# Side-chain changes in an antibody Fv directed at DsrE

The target was the bacterial sulfur reduction protein DsrE. Its site comprised helical surfaces, neighbouring loops and a short stretch of strand.

Target sequence: MNKFLYVLSKGFEKSGGATRAMQFAALTAEAGHDTEAFLIDDAIHWAQWGMAEGIRASTGEHMKELLDKLVELKAPIHVCKACADKRLVGPDDLVNGTVLSGAPVLVKMMTDPEYKVFTF

Starting Fv: VH: QVQLVQSGAEVKKPGASVKVSCKASGYNFITDLMHWVRQAPGQGLEWMGYISPLLNSANYHQNFKDRVTMTRDTSISTAYMELSRLRSDDTAVYYCARYNMSDYYPQGFDPWGQGTTVTVSS VL: DIVMSQSPSSLSASVGDRVTITCKSSQSLYLSNFGNNFLAWYQQKPGKSPKLLIYWASKLQSGVPDRFSGSGSGTDFTLTISSLQPEDFATYYCQQDAKYYTFGQGTKLEIK

Predicted starting complex, target first:
Amino acid sequence: MNKFLYVLSKGFEKSGGATRAMQFAALTAEAGHDTEAFLIDDAIHWAQWGMAEGIRASTGEHMKELLDKLVELKAPIHVCKACADKRLVGPDDLVNGTVLSGAPVLVKMMTDPEYKVFTF
Amino acid sequence: QVQLVQSGAEVKKPGASVKVSCKASGYNFITDLMHWVRQAPGQGLEWMGYISPLLNSANYHQNFKDRVTMTRDTSISTAYMELSRLRSDDTAVYYCARYNMSDYYPQGFDPWGQGTTVTVSS
Amino acid sequence: DIVMSQSPSSLSASVGDRVTITCKSSQSLYLSNFGNNFLAWYQQKPGKSPKLLIYWASKLQSGVPDRFSGSGSGTDFTLTISSLQPEDFATYYCQQDAKYYTFGQGTKLEIK
Repeated sequence: MNKFLYVLSKGFEKSGGATRAMQFAALTAEAGHDTEAFLIDDAIHWAQWGMAEGIRASTGEHMKELLDKLVELKAPIHVCKACADKRLVGPDDLVNGTVLSGAPVLVKMMTDPEYKVFTF
Repeated sequence: QVQLVQSGAEVKKPGASVKVSCKASGYNFITDLMHWVRQAPGQGLEWMGYISPLLNSANYHQNFKDRVTMTRDTSISTAYMELSRLRSDDTAVYYCARYNMSDYYPQGFDPWGQGTTVTVSS
Repeated sequence: DIVMSQSPSSLSASVGDRVTITCKSSQSLYLSNFGNNFLAWYQQKPGKSPKLLIYWASKLQSGVPDRFSGSGSGTDFTLTISSLQPEDFATYYCQQDAKYYTFGQGTKLEIK
């Protein structure tokens, strides 16, 4: 069994790369691996209610479906707390299954040798 | 409104395969996982795995991994479960079930198909 | 796999009785990113498919009578029927959906 951490920093301006990152997270979770997603910087907006739906290309529709898939699979979706505070995004603005997480949570996973860490 | 309708009962010999269908209506088939659960006579419920219609990928319980294949046809909103190298202890009712994501939050299996009886006998 | 243990395996009761069925998991079913315990209860009548009664340990599914209630957290959960009706004689299953999907062995509730 492997542990995967996907750190996503790209917002809507790089939606193709962002959706590929989330697709890989969904695939690793479906394969039975422990999978975590951690959204930082502009990527936190993917987790706001209604925001993914605003991308009306095939990749944008897939991003909402991929977020819902991670929620269905109970894969944790961490939203950077400092990034959210800076952007005035509170917990009531976020989709279900997300958690506001500080840097210590990210660093703990990044320094755990059992995690395979990928940044996008 | 949401409905899962399964194919009819099957009688098979040991060593054969069976393919059970589950036709969905009343919701967006592509977005929700479709699960398969079986129940041997007089026994409890046993989760077999699921198919993701969106990703066209499946995840199987370890007990079935070598013998089960789950697929789908999105053009007719239908999921399939095929179990090969049948044994007498595969005699069971096989159910499909939707994992309910109403309100964007996992809420358990609802609805279930009506079940498909598979009998394996020599 | 998370192991689910139900108690009792069977019981007999009369219409109007209060009935309690328990379910214990080998691991906590609480997921902090959801703020909920991922435990469901199903009712199954002979020859029929299971019917969802309760999800998230205590949330009543739409259309289910309010004589059914669920309680508990972590590893210990309870289904209660406050005043048993003739249509409630069935087998009841708990199921965890916190990590994969594991059912308890069932509790058969019979008319006395």

All structures and outcomes here were computed predictions, untested by experiment. Numbering is sequential along each chain; binder residues are marked VH or VL, and unmarked residues belong to DsrE.

## VH Ile30Leu and VH Pro106Gln

VH Pro106 rested against Val71 and Lys74, while VH Ile30 had no steady contact. The double mutant was predicted to be a weaker binder than the starting design. The glutamine hydrogen-bonded to the Val71 backbone, the leucine stayed unengaged, and VH Tyr104 lost its backbone bond to Asn96. Lost proline packing may have mattered, but neither change was isolated.

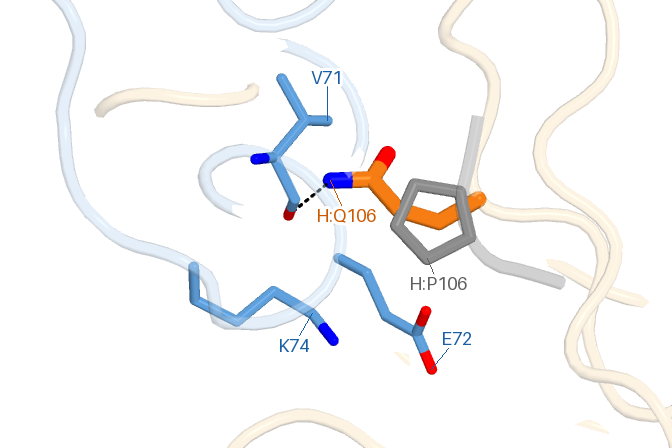
VH Pro106Gln beside Val71, Glu72 and Lys74, with the old side chain gray, the new one orange and target residues blue. These views use one predicted model apiece and draw its polar contacts as dashes; the discussion ignores those that don't recur across predictions.

## VH Ser57His

VH Ser57, in CDR-H2, hydrogen-bonded to Glu30. With histidine installed, the model gave an equivalent binder, and the change was not kept. The ring lay against Ala31, perhaps offsetting the lost bond.

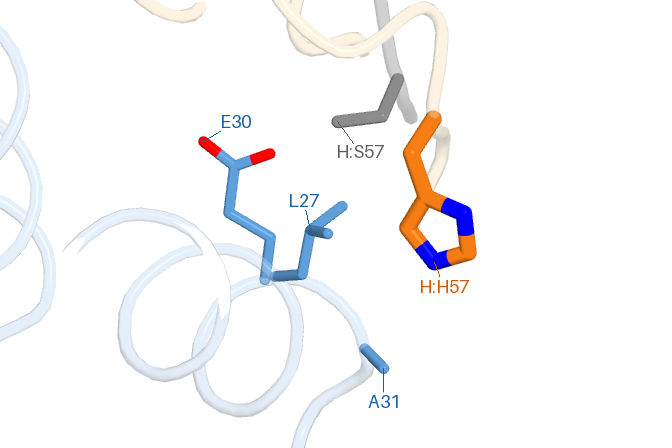
VH Ser57His with Leu27, Glu30 and Ala31.

## VH Tyr99Trp

VH Tyr99, in CDR-H3, contacted Glu72 and hydrogen-bonded to Lys74. Compared with the starting design, the mutant showed a predicted loss of affinity. Tryptophan kept the packing but lost the bond, suggesting that the tyrosine hydroxyl mattered.

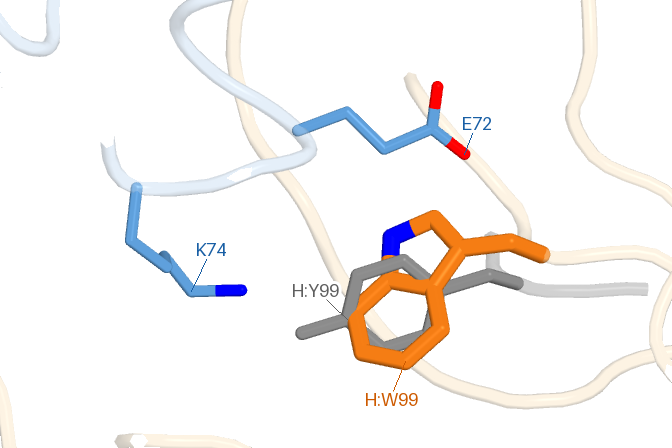
VH Tyr99Trp with Glu72 and Lys74.

## VH Asn59Arg and VH Met101Leu

VH Asn59 grazed Glu30 and Gly32, and VH Met101 lay across Val71 and Glu72. For this mutant, computed binding strength shrank sharply. No reliable pose emerged, so contacts could not explain the loss.

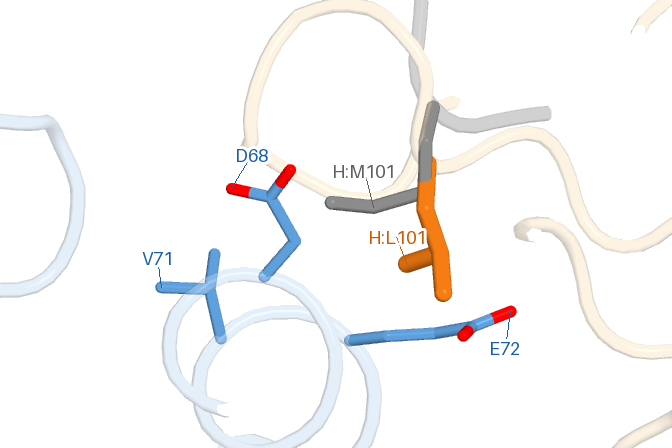
VH Met101Leu, laid onto the earlier design's pose, with Asp68, Val71 and Glu72.

## VL Asn33Gln

VL Asn33, in CDR-L1, hydrogen-bonded to the Gly97 backbone and touched Val99. In the model, the mutant seemed to bind more strongly than the starting design, and it became the best design so far. Glutamine packed against Gly97 and bonded to the Lys74 backbone, which its extra methylene probably brought within reach.

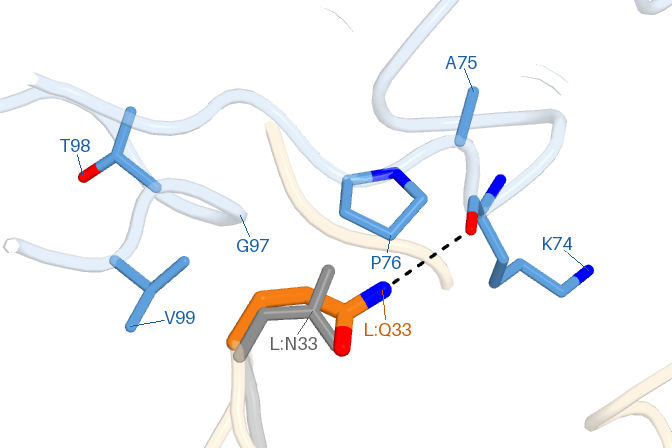
VL Asn33Gln with Lys74, Pro76, Gly97, Thr98 and Val99.

## VL Asn36Gln

VL Asn36, in the same loop, had no lasting contact with DsrE. When the binder took on glutamine, its predicted engagement was enhanced, and the change was kept. The new residue made no steady contact either. VH Leu54 gained packing against Lys69 and VH Leu33 lost it against Leu73, but neither clearly explained the gain.

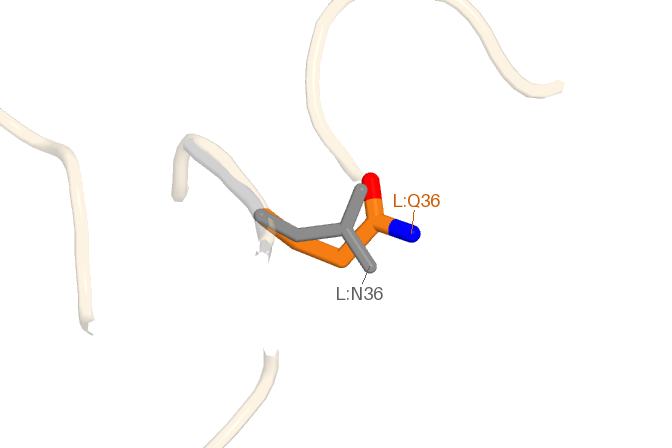
VL Asn36Gln, with no target residue near enough to draw.

## VH Asn59Pro and VH Tyr105Thr

VH Asn59 brushed Glu30, Ala31 and Gly32, while VH Tyr105 leaned on Asn96. The mutant was predicted to be a stronger binder than the best design so far, and both changes were carried forward. Proline settled against Gly32, threonine hydrogen-bonded to Asn96, and VH Tyr104 added contacts with Leu67 and Val95. A smaller neighbour may have let that tyrosine seat more fully, though this mutant alone could not apportion credit.

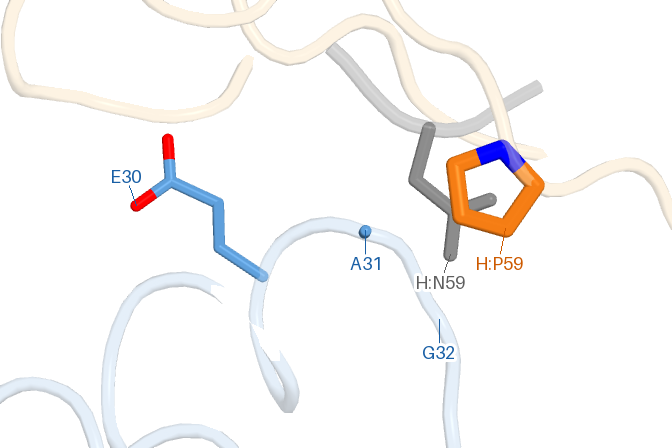
VH Asn59Pro with Glu30, Ala31 and Gly32.

## VH Tyr99Asp

VH Tyr99 still spanned Glu72 and Lys74. With aspartate installed, the model gave an inferior binder. The residue lost steady contact and the pose shifted. Aspartate was probably too short, and like tryptophan it failed to supply the bond to Lys74.

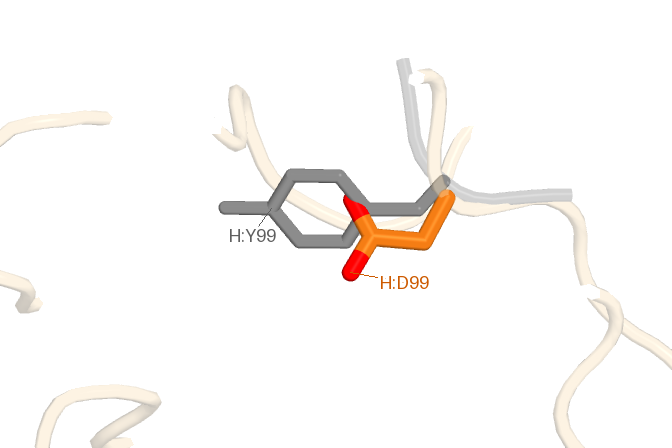
VH Tyr99Asp, with the old binder laid onto the new pose and no target residue near enough to draw.

## VH Tyr104Ile

VH Tyr104 nestled among Trp49, Lys64, Leu67 and Val95, with backbone hydrogen bonds to Asp68 and Asn96. Compared with the best design so far, the mutant showed a large predicted loss of affinity. Isoleucine touched only Asp68; its short, branched chain apparently could not cover the surface that the ring had.

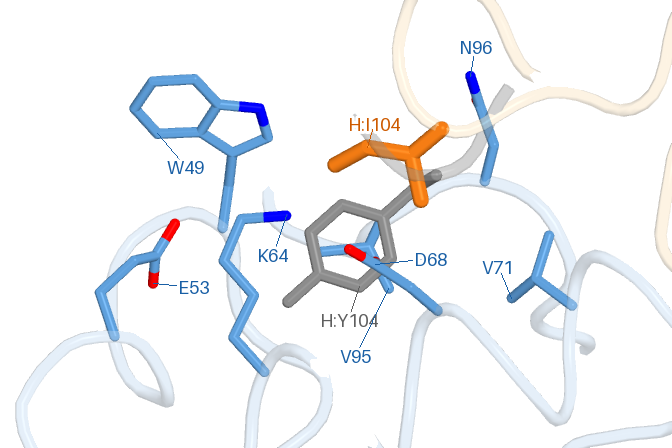
VH Tyr104Ile with Trp49, Lys64, Asp68, Val95 and Asn96.

## VH Tyr50Asn and VL Asp97Trp

VH Tyr50 lay against Glu30 and bonded to its backbone; VL Asp97 held Lys74 through a salt bridge and a backbone hydrogen bond. For this mutant, computed binding strength fell steeply. Asparagine scarcely reached Glu30, and tryptophan kept only the backbone bond to Lys74. Either loss could have contributed.

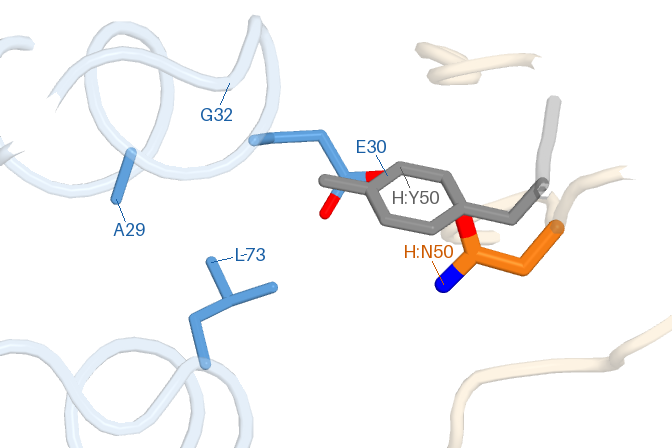
VH Tyr50Asn with Ala29, Glu30, Gly32 and Leu73.

## VH Tyr104Ile and VL Tyr101Leu

VH Tyr104 covered the patch around Trp49, whereas VL Tyr101 only skimmed Lys74. In the model, the mutant seemed to bind far less strongly than the best design so far. Isoleucine again met only Asp68, and leucine had no steady partner. The VH change had been very costly alone, so the leucine's effect remained unclear.

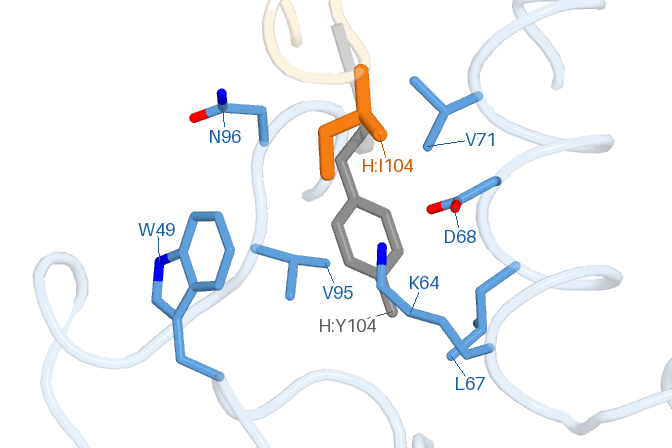
VH Tyr104Ile with Trp49, Lys64, Leu67, Asp68 and Val95.

## VL Asp97Gln

VL Asp97, in CDR-L3, paired its charge with Lys74. When the binder took on glutamine, its predicted engagement was severely impaired. The backbone bond survived, but the salt bridge vanished, as it had with tryptophan. This pointed to the negative charge, although VH contacts with Glu30 were also lost.

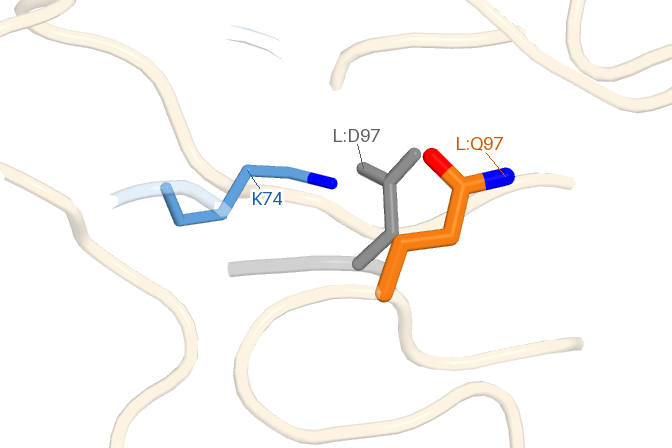
VL Asp97Gln with Lys74.

## VL Phe34Pro

VL Phe34, in CDR-L1, contacted Val71, Lys74, Asn96 and Gly97. The mutant was predicted to be a much weaker binder than the best design so far. Proline held none of these contacts. It lacked the broad aromatic face and may also have distorted the loop.

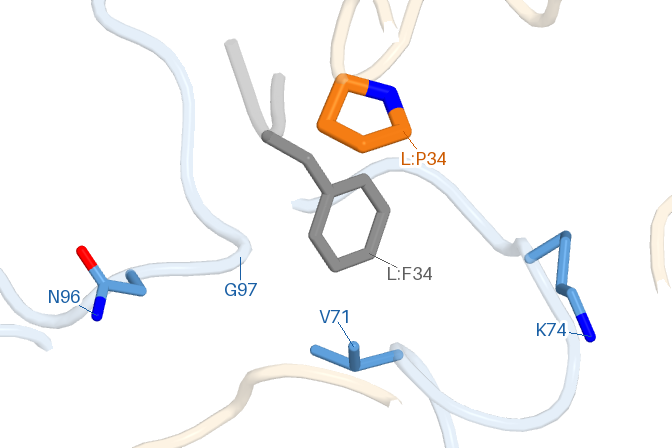
VL Phe34Pro with Val71, Lys74, Asn96 and Gly97.

## VH Tyr104Asp and VL Gln33Asn

VH Tyr104 occupied the Trp49 patch, and VL Gln33 bonded to the backbones of Lys74, Gly97 and Thr98. With both changes installed, the model gave a far inferior binder. Aspartate touched Trp49 and formed a salt bridge with Lys64, but sat near Glu53 and Asp68, which probably repelled it. Of the glutamine's three bonds, asparagine kept only the one to Thr98. Both changes plausibly hurt.

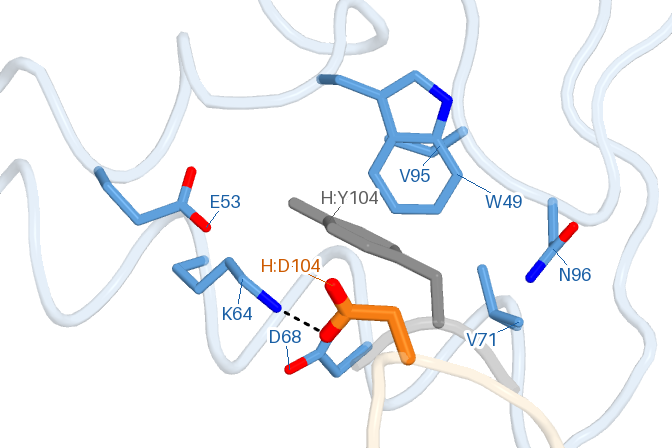
VH Tyr104Asp with Trp49, Glu53, Lys64, Asp68 and Asn96.

## VH Pro59Asn

VH Pro59 rested on Gly32. Compared with the best design so far, this reversion showed essentially no change in predicted affinity, and proline was retained. Asparagine only grazed Gly32, so that packing seemed dispensable and the earlier paired gain probably came from VH Tyr105Thr.

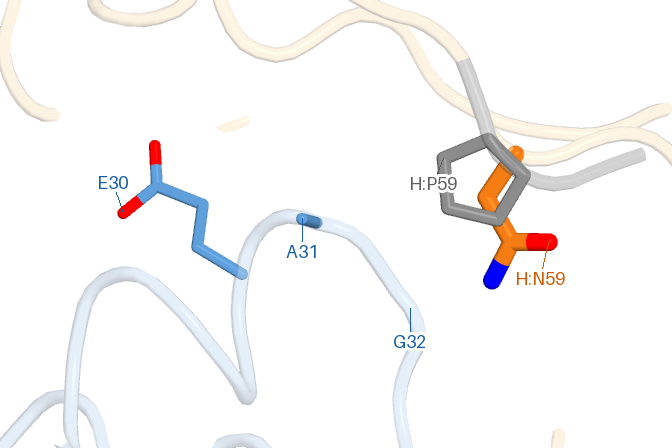
VH Pro59Asn with Glu30, Ala31 and Gly32.

## VH Pro59Asn and VH Tyr104Gly

VH Pro59 touched Gly32, and VH Tyr104 lay against Trp49, Lys64, Leu67 and Val95. For this mutant, computed binding strength shrank. Asparagine made only glancing contacts, and glycine just brushed Val71. Since the reversion alone was neutral, the missing ring was the likely cause. The contacts did not explain why glycine cost less than isoleucine.

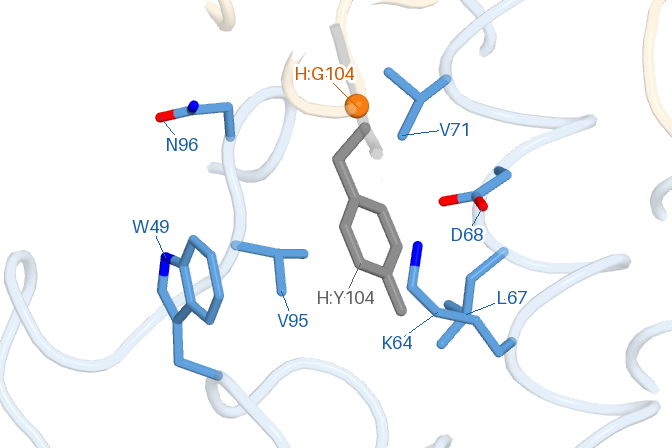
VH Tyr104Gly with Trp49, Lys64, Leu67, Val71 and Val95.

## The final design and what DsrE favored

The best design overall carried VH Asn59Pro, VH Tyr105Thr, VL Asn33Gln and VL Asn36Gln. It was predicted to bind far better than the starting design, with a confidently modelled interface.

Final Fv: VH: QVQLVQSGAEVKKPGASVKVSCKASGYNFITDLMHWVRQAPGQGLEWMGYISPLLNSAPYHQNFKDRVTMTRDTSISTAYMELSRLRSDDTAVYYCARYNMSDYTPQGFDPWGQGTTVTVSS VL: DIVMSQSPSSLSASVGDRVTITCKSSQSLYLSQFGQNFLAWYQQKPGKSPKLLIYWASKLQSGVPDRFSGSGSGTDFTLTISSLQPEDFATYYCQQDAKYYTFGQGTKLEIK

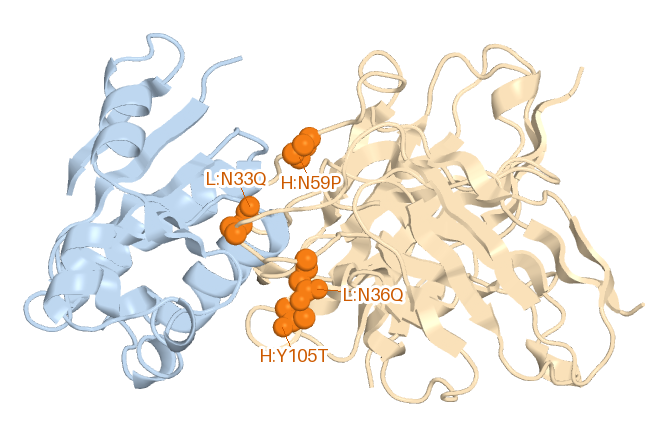
The whole final complex, with DsrE pale blue, the binder pale orange and side chains that differ from the start as orange spheres.

The predictions favored two aromatic anchors: tyrosine at VH 104 against Trp49, Lys64, Leu67 and Val95, and phenylalanine at VL 34 against Val71, Lys74, Asn96 and Gly97. They also favored surrounding Lys74 with polar partners, namely a carboxylate at VL 97, a tyrosine hydroxyl at VH 99 and a glutamine at VL 33 long enough to reach its backbone. A small polar threonine appeared to suit VH 105, and glutamine helped at VL 36 for no evident reason.

VH 57 accepted serine or histidine, and VH 59 asparagine or proline. VH Tyr50 and VH Met101 seemed worth keeping, though each was changed only as part of a pair. The predictions argued against removing either aromatic anchor, neutralizing the charge that faced Lys74 or, less certainly, placing an acid beside Glu53 and Asp68.